The starting design is a nanobody modelled against an anti-sigma factor antagonist from Alphaproteobacteria. All structures and effects on binding here are predictions; none has been tested experimentally.

Target sequence: MSGTISVERSDKETVINIKGRFNFEMHSQFRTAYQEDTSKGQKGRKFVIDLSGTEYIDSSALGMLLLLREEAGTNESDIEIINAKPEIRKILETANFQRLFKIS

Starting nanobody: QVQLVETGGGLVQAGGSLRLSCAASGNTSSIYITGWYRQAPGKQRELVAAIFSDGKTIYADSVQGRFTISRDNAKNAVYLQMNSLTPEDTAVYFCNALLLRSGRYISAKEYWGQGTQVTVSS

Numbering is sequential along each chain, not by an antibody scheme. The nanobody lies across a mostly helical surface. Its I33, L47, A50 and I58 gather around target F24, while its Y32 hydrogen-bonds to target S59 and its F52 rests on target S60. Binder Y37 and E110 hydrogen-bond to target H27, and E110 also forms a salt bridge with target R31. In CDR3, L98, Y105, I106 and A108 cover a patch of target leucines: L66, L67 and L100.

Every swap is in the binder, and each trial is compared with the working design, the best found up to that point.

## Trial 1: position 58

With I58→Y in CDR2, the nanobody is predicted to bind far worse. The isoleucine lies against target F24 and E25. The variant cannot be placed reliably on the target, so no new contacts explain the loss.

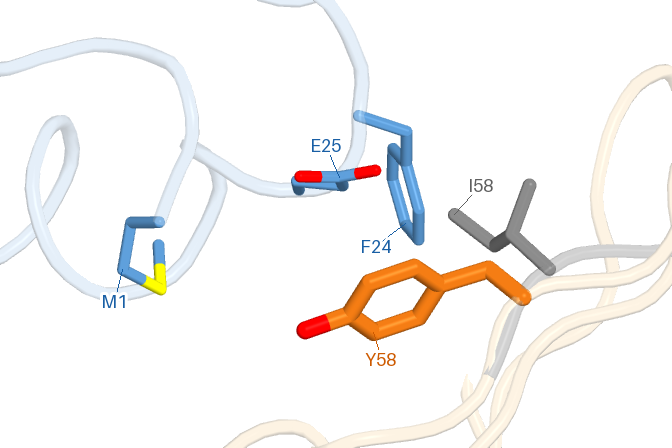
I58→Y near target F24 and E25, with the old side chain gray, the new one orange and target residues blue. In every panel, a dashed line is a polar contact in that particular model; only those that persist from model to model count as bonds in the text.

## Trial 2: positions 52, 58, 98 and 110

F52→P, I58→M, L98→I and E110→Y together decrease predicted affinity sharply. No dependable binding arrangement emerges. The swaps remove the ring beside target S60 and the carboxylate that engages target H27 and R31, and they reshape side chains touching target F24 and L67. Any of these could contribute.

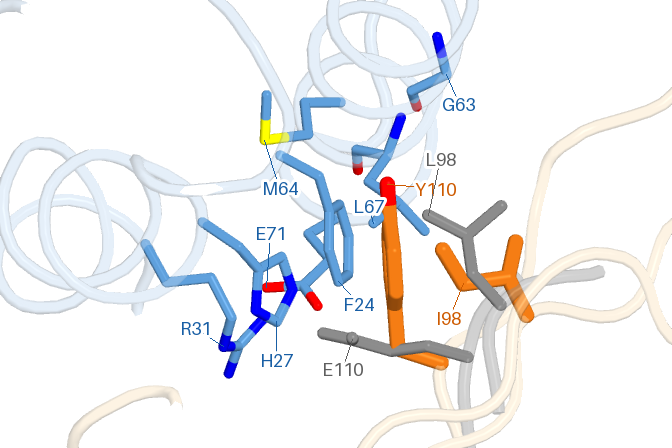
E110→Y and L98→I near target H27, R31 and L67, with the variant laid onto the earlier pose.

## Trial 3: positions 96, 105, 107 and 108

The CDR3 swaps N96→K, Y105→S, S107→P and A108→D underperform by a wide margin in silico, and the variant's placement is uncertain. Aspartate would put a charge where alanine meets target L66 and L67, and serine lacks the ring that covers target L100. Both are plausible costs, though neither is tested alone.

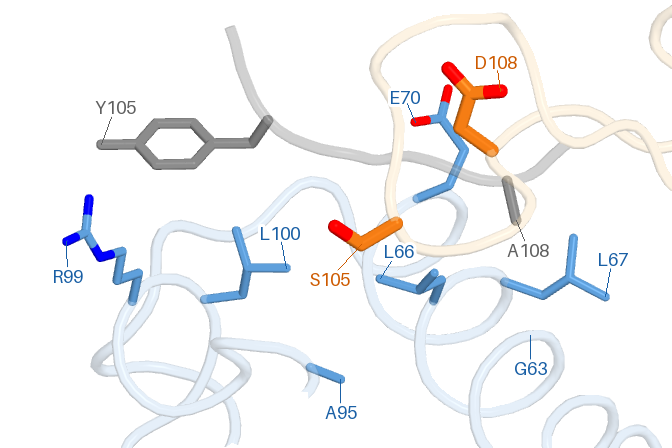
A108→D and Y105→S near target L66, L67 and L100, with the variant laid onto the earlier pose.

## Trial 4: positions 105, 107, 108 and 110

Combining Y105→K, S107→L, A108→S and E110→P in CDR3 leaves predicted affinity about the same. The nanobody adopts a different pose, in which K105 pairs with target E70, L107 lies against target G63, M64 and L67, and P110 meets target F24. These contacts may offset the lost salt bridge to target R31. The starting sequence remains the working design.

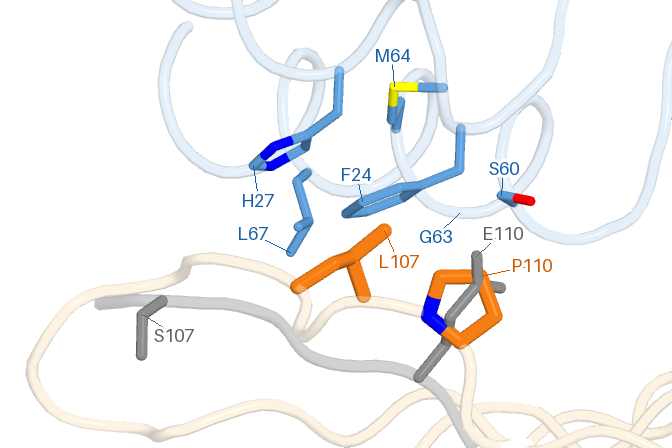
E110→P and S107→L near target F24, M64 and L67, with the old binder laid onto the new pose.

## Trial 5: positions 32, 33, 96 and 109

A variant with Y32→F and I33→Y in CDR1 and N96→S and K109→M in CDR3 is predicted to bind much more weakly. It has no trustworthy pose. Phenylalanine lacks the hydroxyl that tyrosine can offer target S59, and a ring at binder position 33 may crowd target F24, but the cause is unresolved.

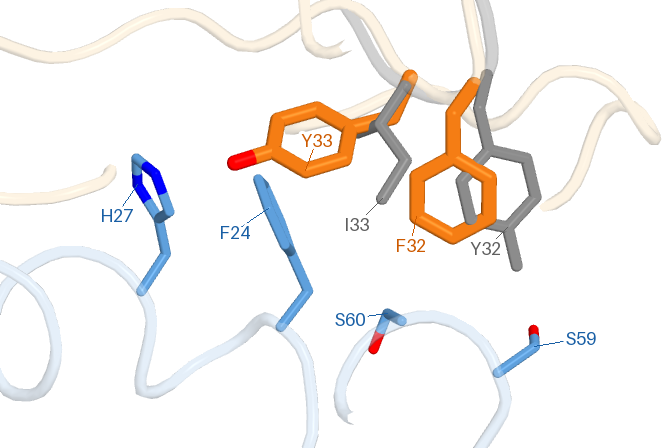
Y32→F and I33→Y near target F24 and S59, with the variant laid onto the earlier pose.

## Trial 6: position 106

I106→P in CDR3 increases predicted affinity and enters the working design. Isoleucine touches target L66, whereas proline also reaches target F97 and L100. Its compact nonpolar ring suits this patch and may hold the loop in a favorable shape.

Nearby, the backbone of binder G103 gains a hydrogen bond to target N96, and binder L100 settles against target S59. The gains evidently outweigh the costs: binder R104 approaches the like-charged target R99, Y32 loses its bond to target S59, and F52 and Y105 leave target S60 and L100, respectively.

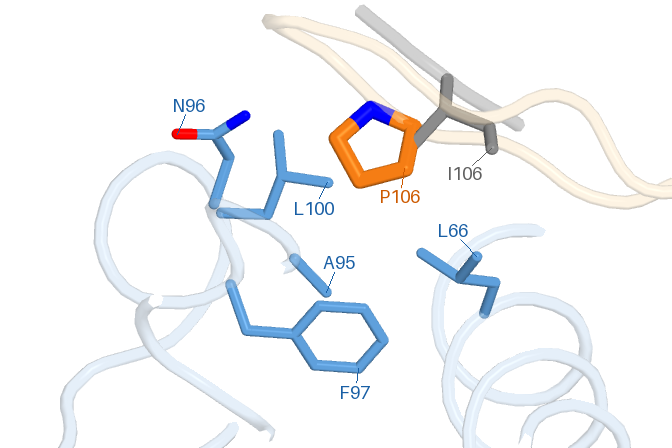
I106→P beside target L66, F97 and L100.

## Trial 7: position 100

After L100→V in CDR3, the design is predicted to bind worse. The leucine rests against target S59, while valine only grazes target G63. The shorter side chain probably cannot span the gap.

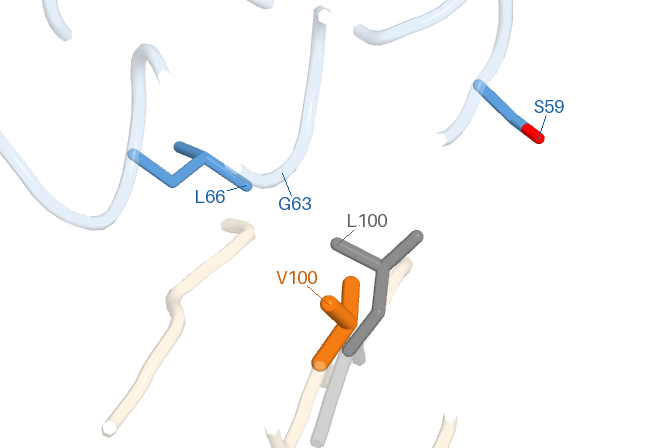
Binder L100→V near target S59 and G63.

## Trial 8: positions 58, 100, 106 and 107

Predicted affinity decreases steeply with I58→E, L100→I, P106→I and S107→T. No reliable complex is obtained. The set undoes the helpful proline and would place an acid beside target E25, where repulsion is likely. Since the starting design has a defined pose with I106, that reversion is unlikely to be the whole explanation.

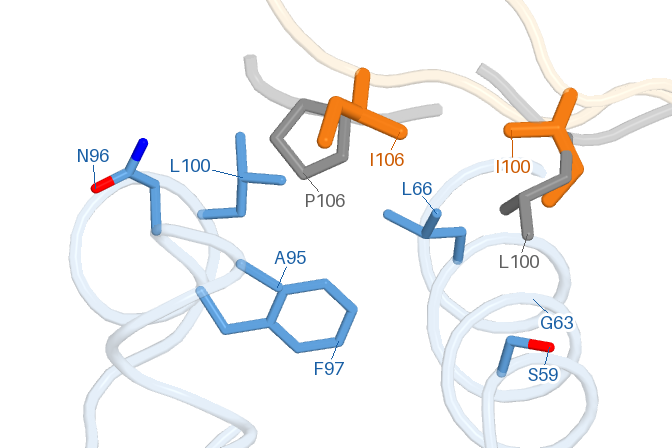
P106→I and binder L100→I near target S59, L66 and F97.

## Trial 9: positions 32, 33, 52 and 58

With Y32→D and I33→V in CDR1 and F52→Y and I58→Y in CDR2, the nanobody is predicted to bind more tightly. All four swaps join P106 in the working design.

Where Y32 simply leans on target S59 and S60, D32 hydrogen-bonds to S59 and the backbone of S60. Where F52 touches target F24, Y52 bonds to that residue's backbone and to target D58 and S60. This polar stretch of the target appears to suit side chains that can hydrogen-bond. Binder V33 keeps contact with target F24, and binder L98 now reaches target F24, S60 and G63.

Binder Y58 retains only the contact with target E25. The same swap fares poorly alone in trial 1, so its effect either depends on the surrounding sequence or is outweighed here.

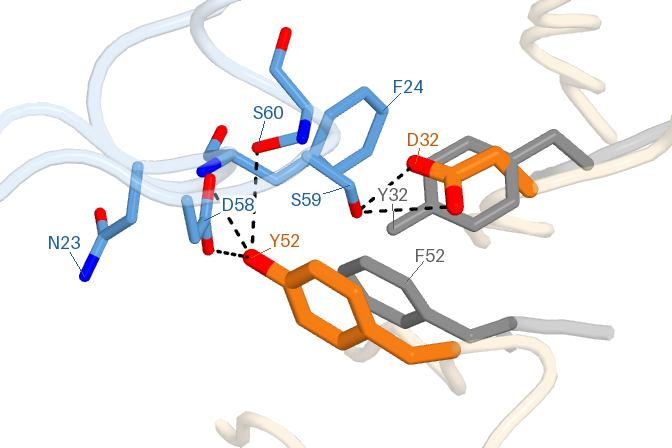
F52→Y and Y32→D beside target F24, D58, S59 and S60.

## Trial 10: position 56

K56→R in CDR2 makes no appreciable difference to predicted affinity and is not kept. Lysine only brushes target Y56, while arginine forms a salt bridge with target D58. An ion pair at the edge of an interface may add little, because water competes for both charges.

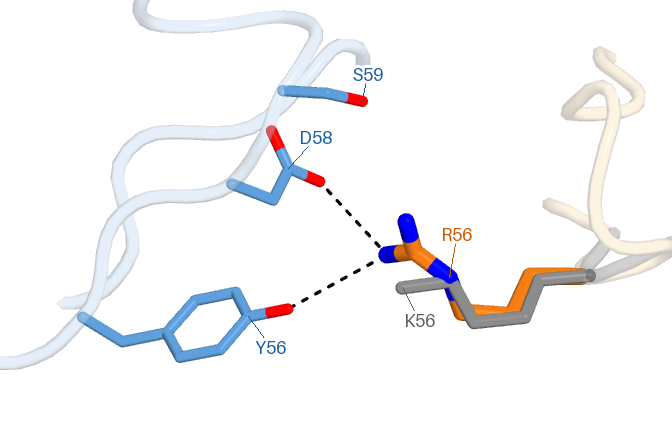
K56→R near target Y56 and D58.

## Trial 11: positions 32, 58, 98 and 105

The combination D32→G, Y58→V, L98→I and Y105→W is predicted to bind far worse. The pose shifts, and binder positions 32, 58 and 105 lose steady contact with the target, including the hydrogen bonds to S59 and S60. Binder I98 keeps target L67 but gives up F24, S60 and G63. The losses are too widespread to assign to one swap.

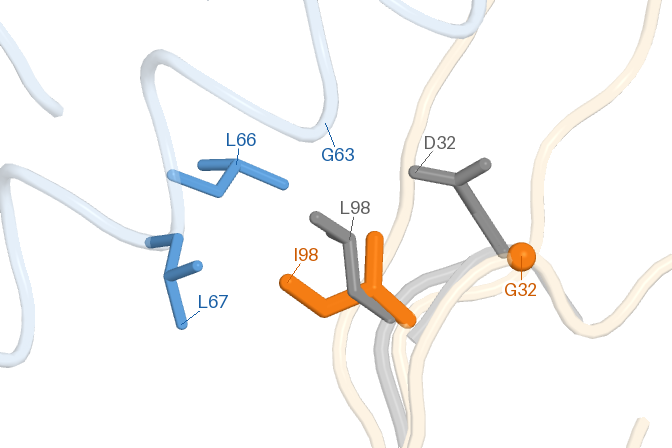
L98→I and D32→G with target G63, L66 and L67, the old binder laid onto the new pose.

## Trial 12: positions 52, 58, 104 and 105

Y52→K, Y58→M, R104→K and Y105→W together underperform in silico. Binder K52 forms a salt bridge with target D58 and a hydrogen bond to target S59, but lacks tyrosine's bonds to target F24 and S60. Binder M58 and W105 add contacts with target F24 and L100, respectively, and K104 still holds a positive charge near target R99. The lost tyrosine bonds are a likely cost, though not isolated here.

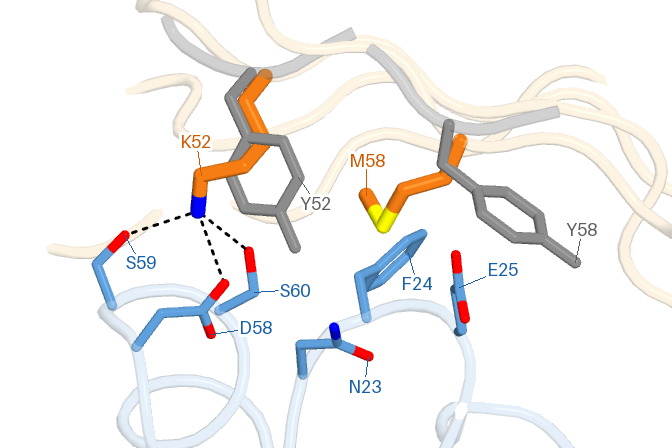
Y52→K and Y58→M near target F24, E25, D58 and S59.

## Trial 13: position 33

V33→N in CDR1 causes a large decrease in predicted affinity. Valine sits against target F24, whereas asparagine lies against target S60. Binder D32 and Y52 also lose their bonds to the target backbone. A polar amide seems a poor partner for the phenyl ring, and the disturbance spreads to its neighbors.

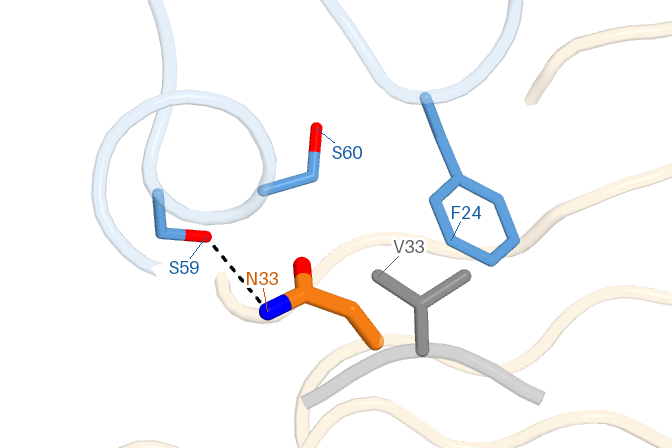
V33→N near target F24 and S60.

## Trial 14: position 56

The CDR2 swap K56→N is predicted to bind about as well as the working design and is not adopted. The faint contact with target Y56 disappears and nothing replaces it. As with arginine, the result suggests that this position contributes little.

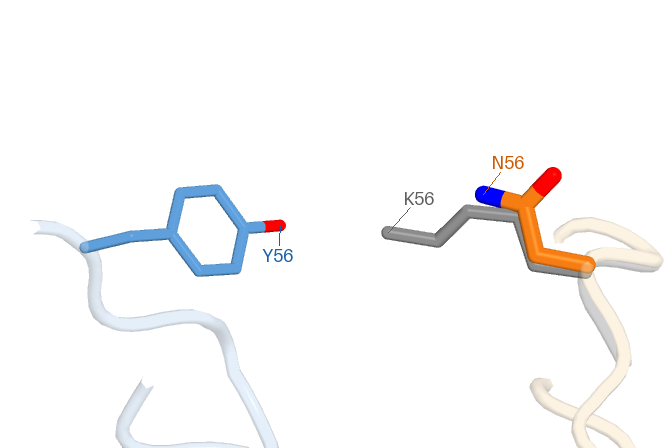
K56→N near target Y56.

## Trial 15: position 52

Reverting Y52→F in CDR2 gives a design predicted to bind much more weakly. The ring still touches target F24 and S60, but the hydrogen bonds to target D58, S60 and the F24 backbone vanish, and binder L98 leaves target G63. Only a hydroxyl is removed, which points to that group as a key part of this interface.

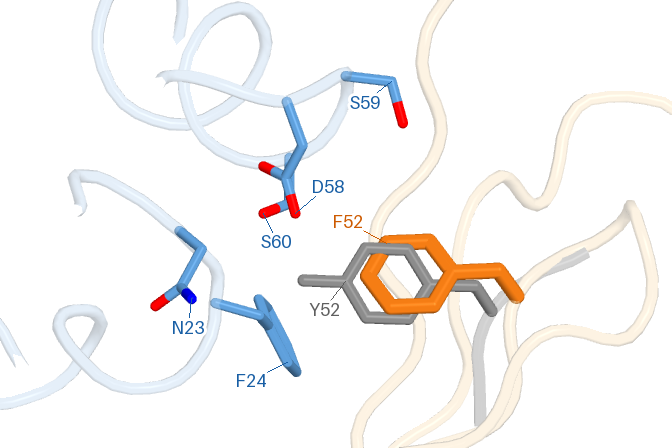
Y52→F beside target F24, D58 and S60.

## Trial 16: position 106

With P106→D in CDR3, predicted affinity decreases greatly. Proline nestles among target L66, F97 and L100, while aspartate only skims target L66, R99 and L100. Binder G103 loses its bond to target N96, and binder R104 moves away from target R99. A charged group probably suits this hydrophobic patch poorly, and the loop may also miss proline's rigidity.

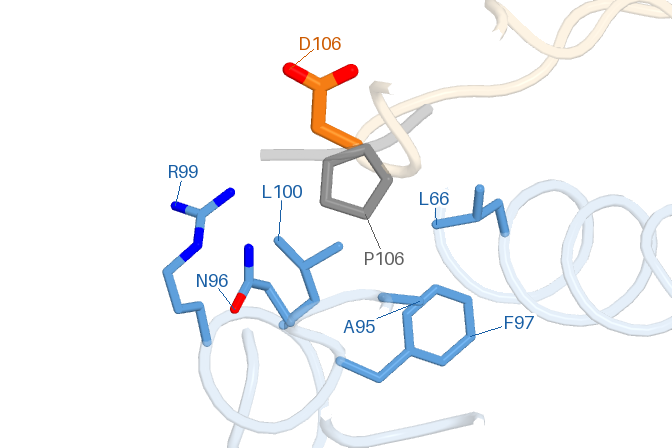
P106→D near target L66, F97, R99 and L100.

## Trial 17: positions 58, 107, 108 and 110

A design carrying Y58→N, S107→V, A108→I and E110→N underperforms heavily in silico. Its position on the target cannot be established. Isoleucine may be too bulky for the space alanine occupies against target G63, L66 and L67, and asparagine cannot form the salt bridge with target R31. Neither explanation is tested separately.

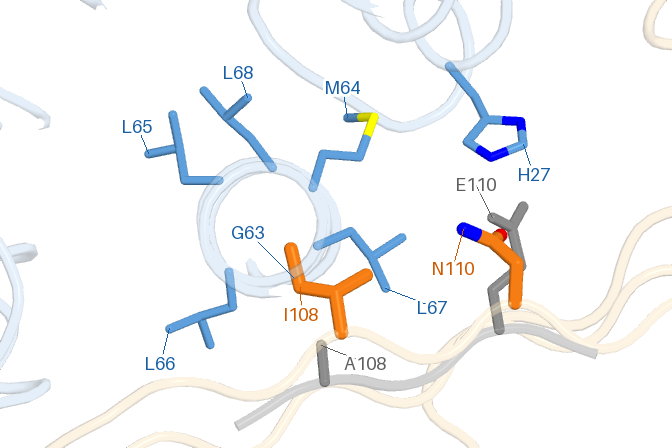
A108→I and E110→N near target H27, G63, L66 and L67, with the variant laid onto the earlier pose.

## Trial 18: positions 52, 58, 105 and 107

Y52→L, Y58→F, Y105→Q and S107→R yield a nanobody predicted to bind worse. Binder L52 makes no hydrogen bonds and only glances off target D58 and S59. Binder Q105 loosens the contact with target R99, and R107, like serine, has little contact. Binder F58 extends to target N23 and F24, but the set still falls short, consistent with the importance of Y52.

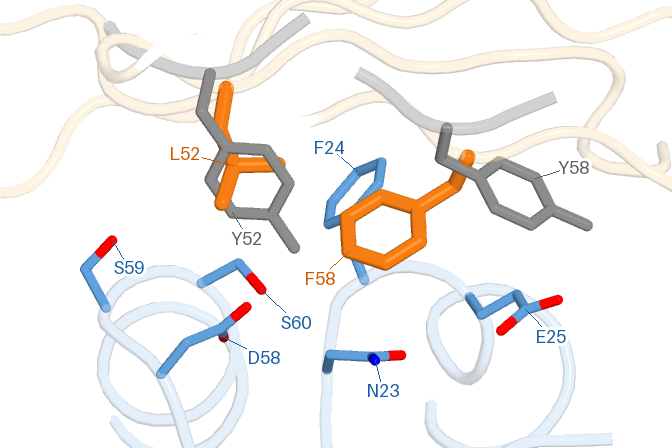
Y52→L and Y58→F near target N23, F24, E25 and D58.

## The final design

The best design is the one from trial 9, carrying Y32→D, I33→V, F52→Y, I58→Y and I106→P. It is predicted to bind far better than the starting nanobody, and its interface is modelled with confidence.

Final sequence: QVQLVETGGGLVQAGGSLRLSCAASGNTSSIDVTGWYRQAPGKQRELVAAIYSDGKTYYADSVQGRFTISRDNAKNAVYLQMNSLTPEDTAVYFCNALLLRSGRYPSAKEYWGQGTQVTVSS

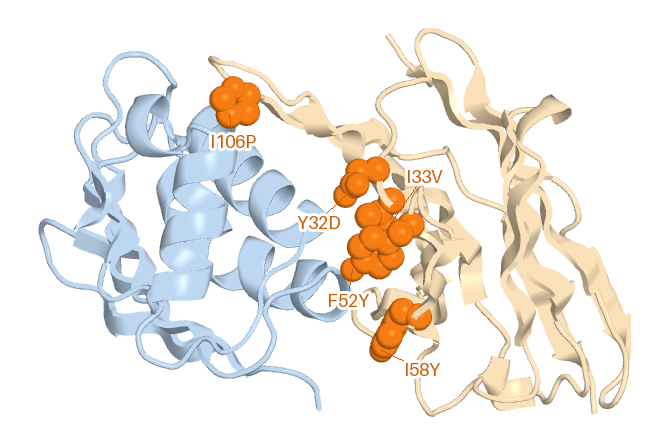
The final complex, with the target pale blue, the binder pale orange and side chains that differ from the start shown as orange spheres.

## What the target wants

The predictions favor hydrophobic cover for the target's nonpolar surfaces, with hydrogen bonds alongside. Target F24 suits a small nonpolar residue at binder position 33, supported by Y37, L47, A50 and L98. The patch formed by target L66, F97 and L100 favors proline at binder position 106. Target D58, S60 and the F24 backbone favor tyrosine at binder position 52, and binder position 100 does better with leucine than valine against target S59.

Other features are supported less directly, because they change only in combinations: binder D32 bonding to target S59 and S60, L98 and the small A108 against target L67, and E110 engaging target H27 and R31. Binder position 56 tolerates both substitutions tried, and position 58 shows no simple preference.

The predictions argue against a polar side chain at binder position 33, an acid at 106 and loss of the hydroxyl at 52. They also suggest that an added salt bridge to target D58 brings little and does not substitute for the tyrosine's hydrogen bonds.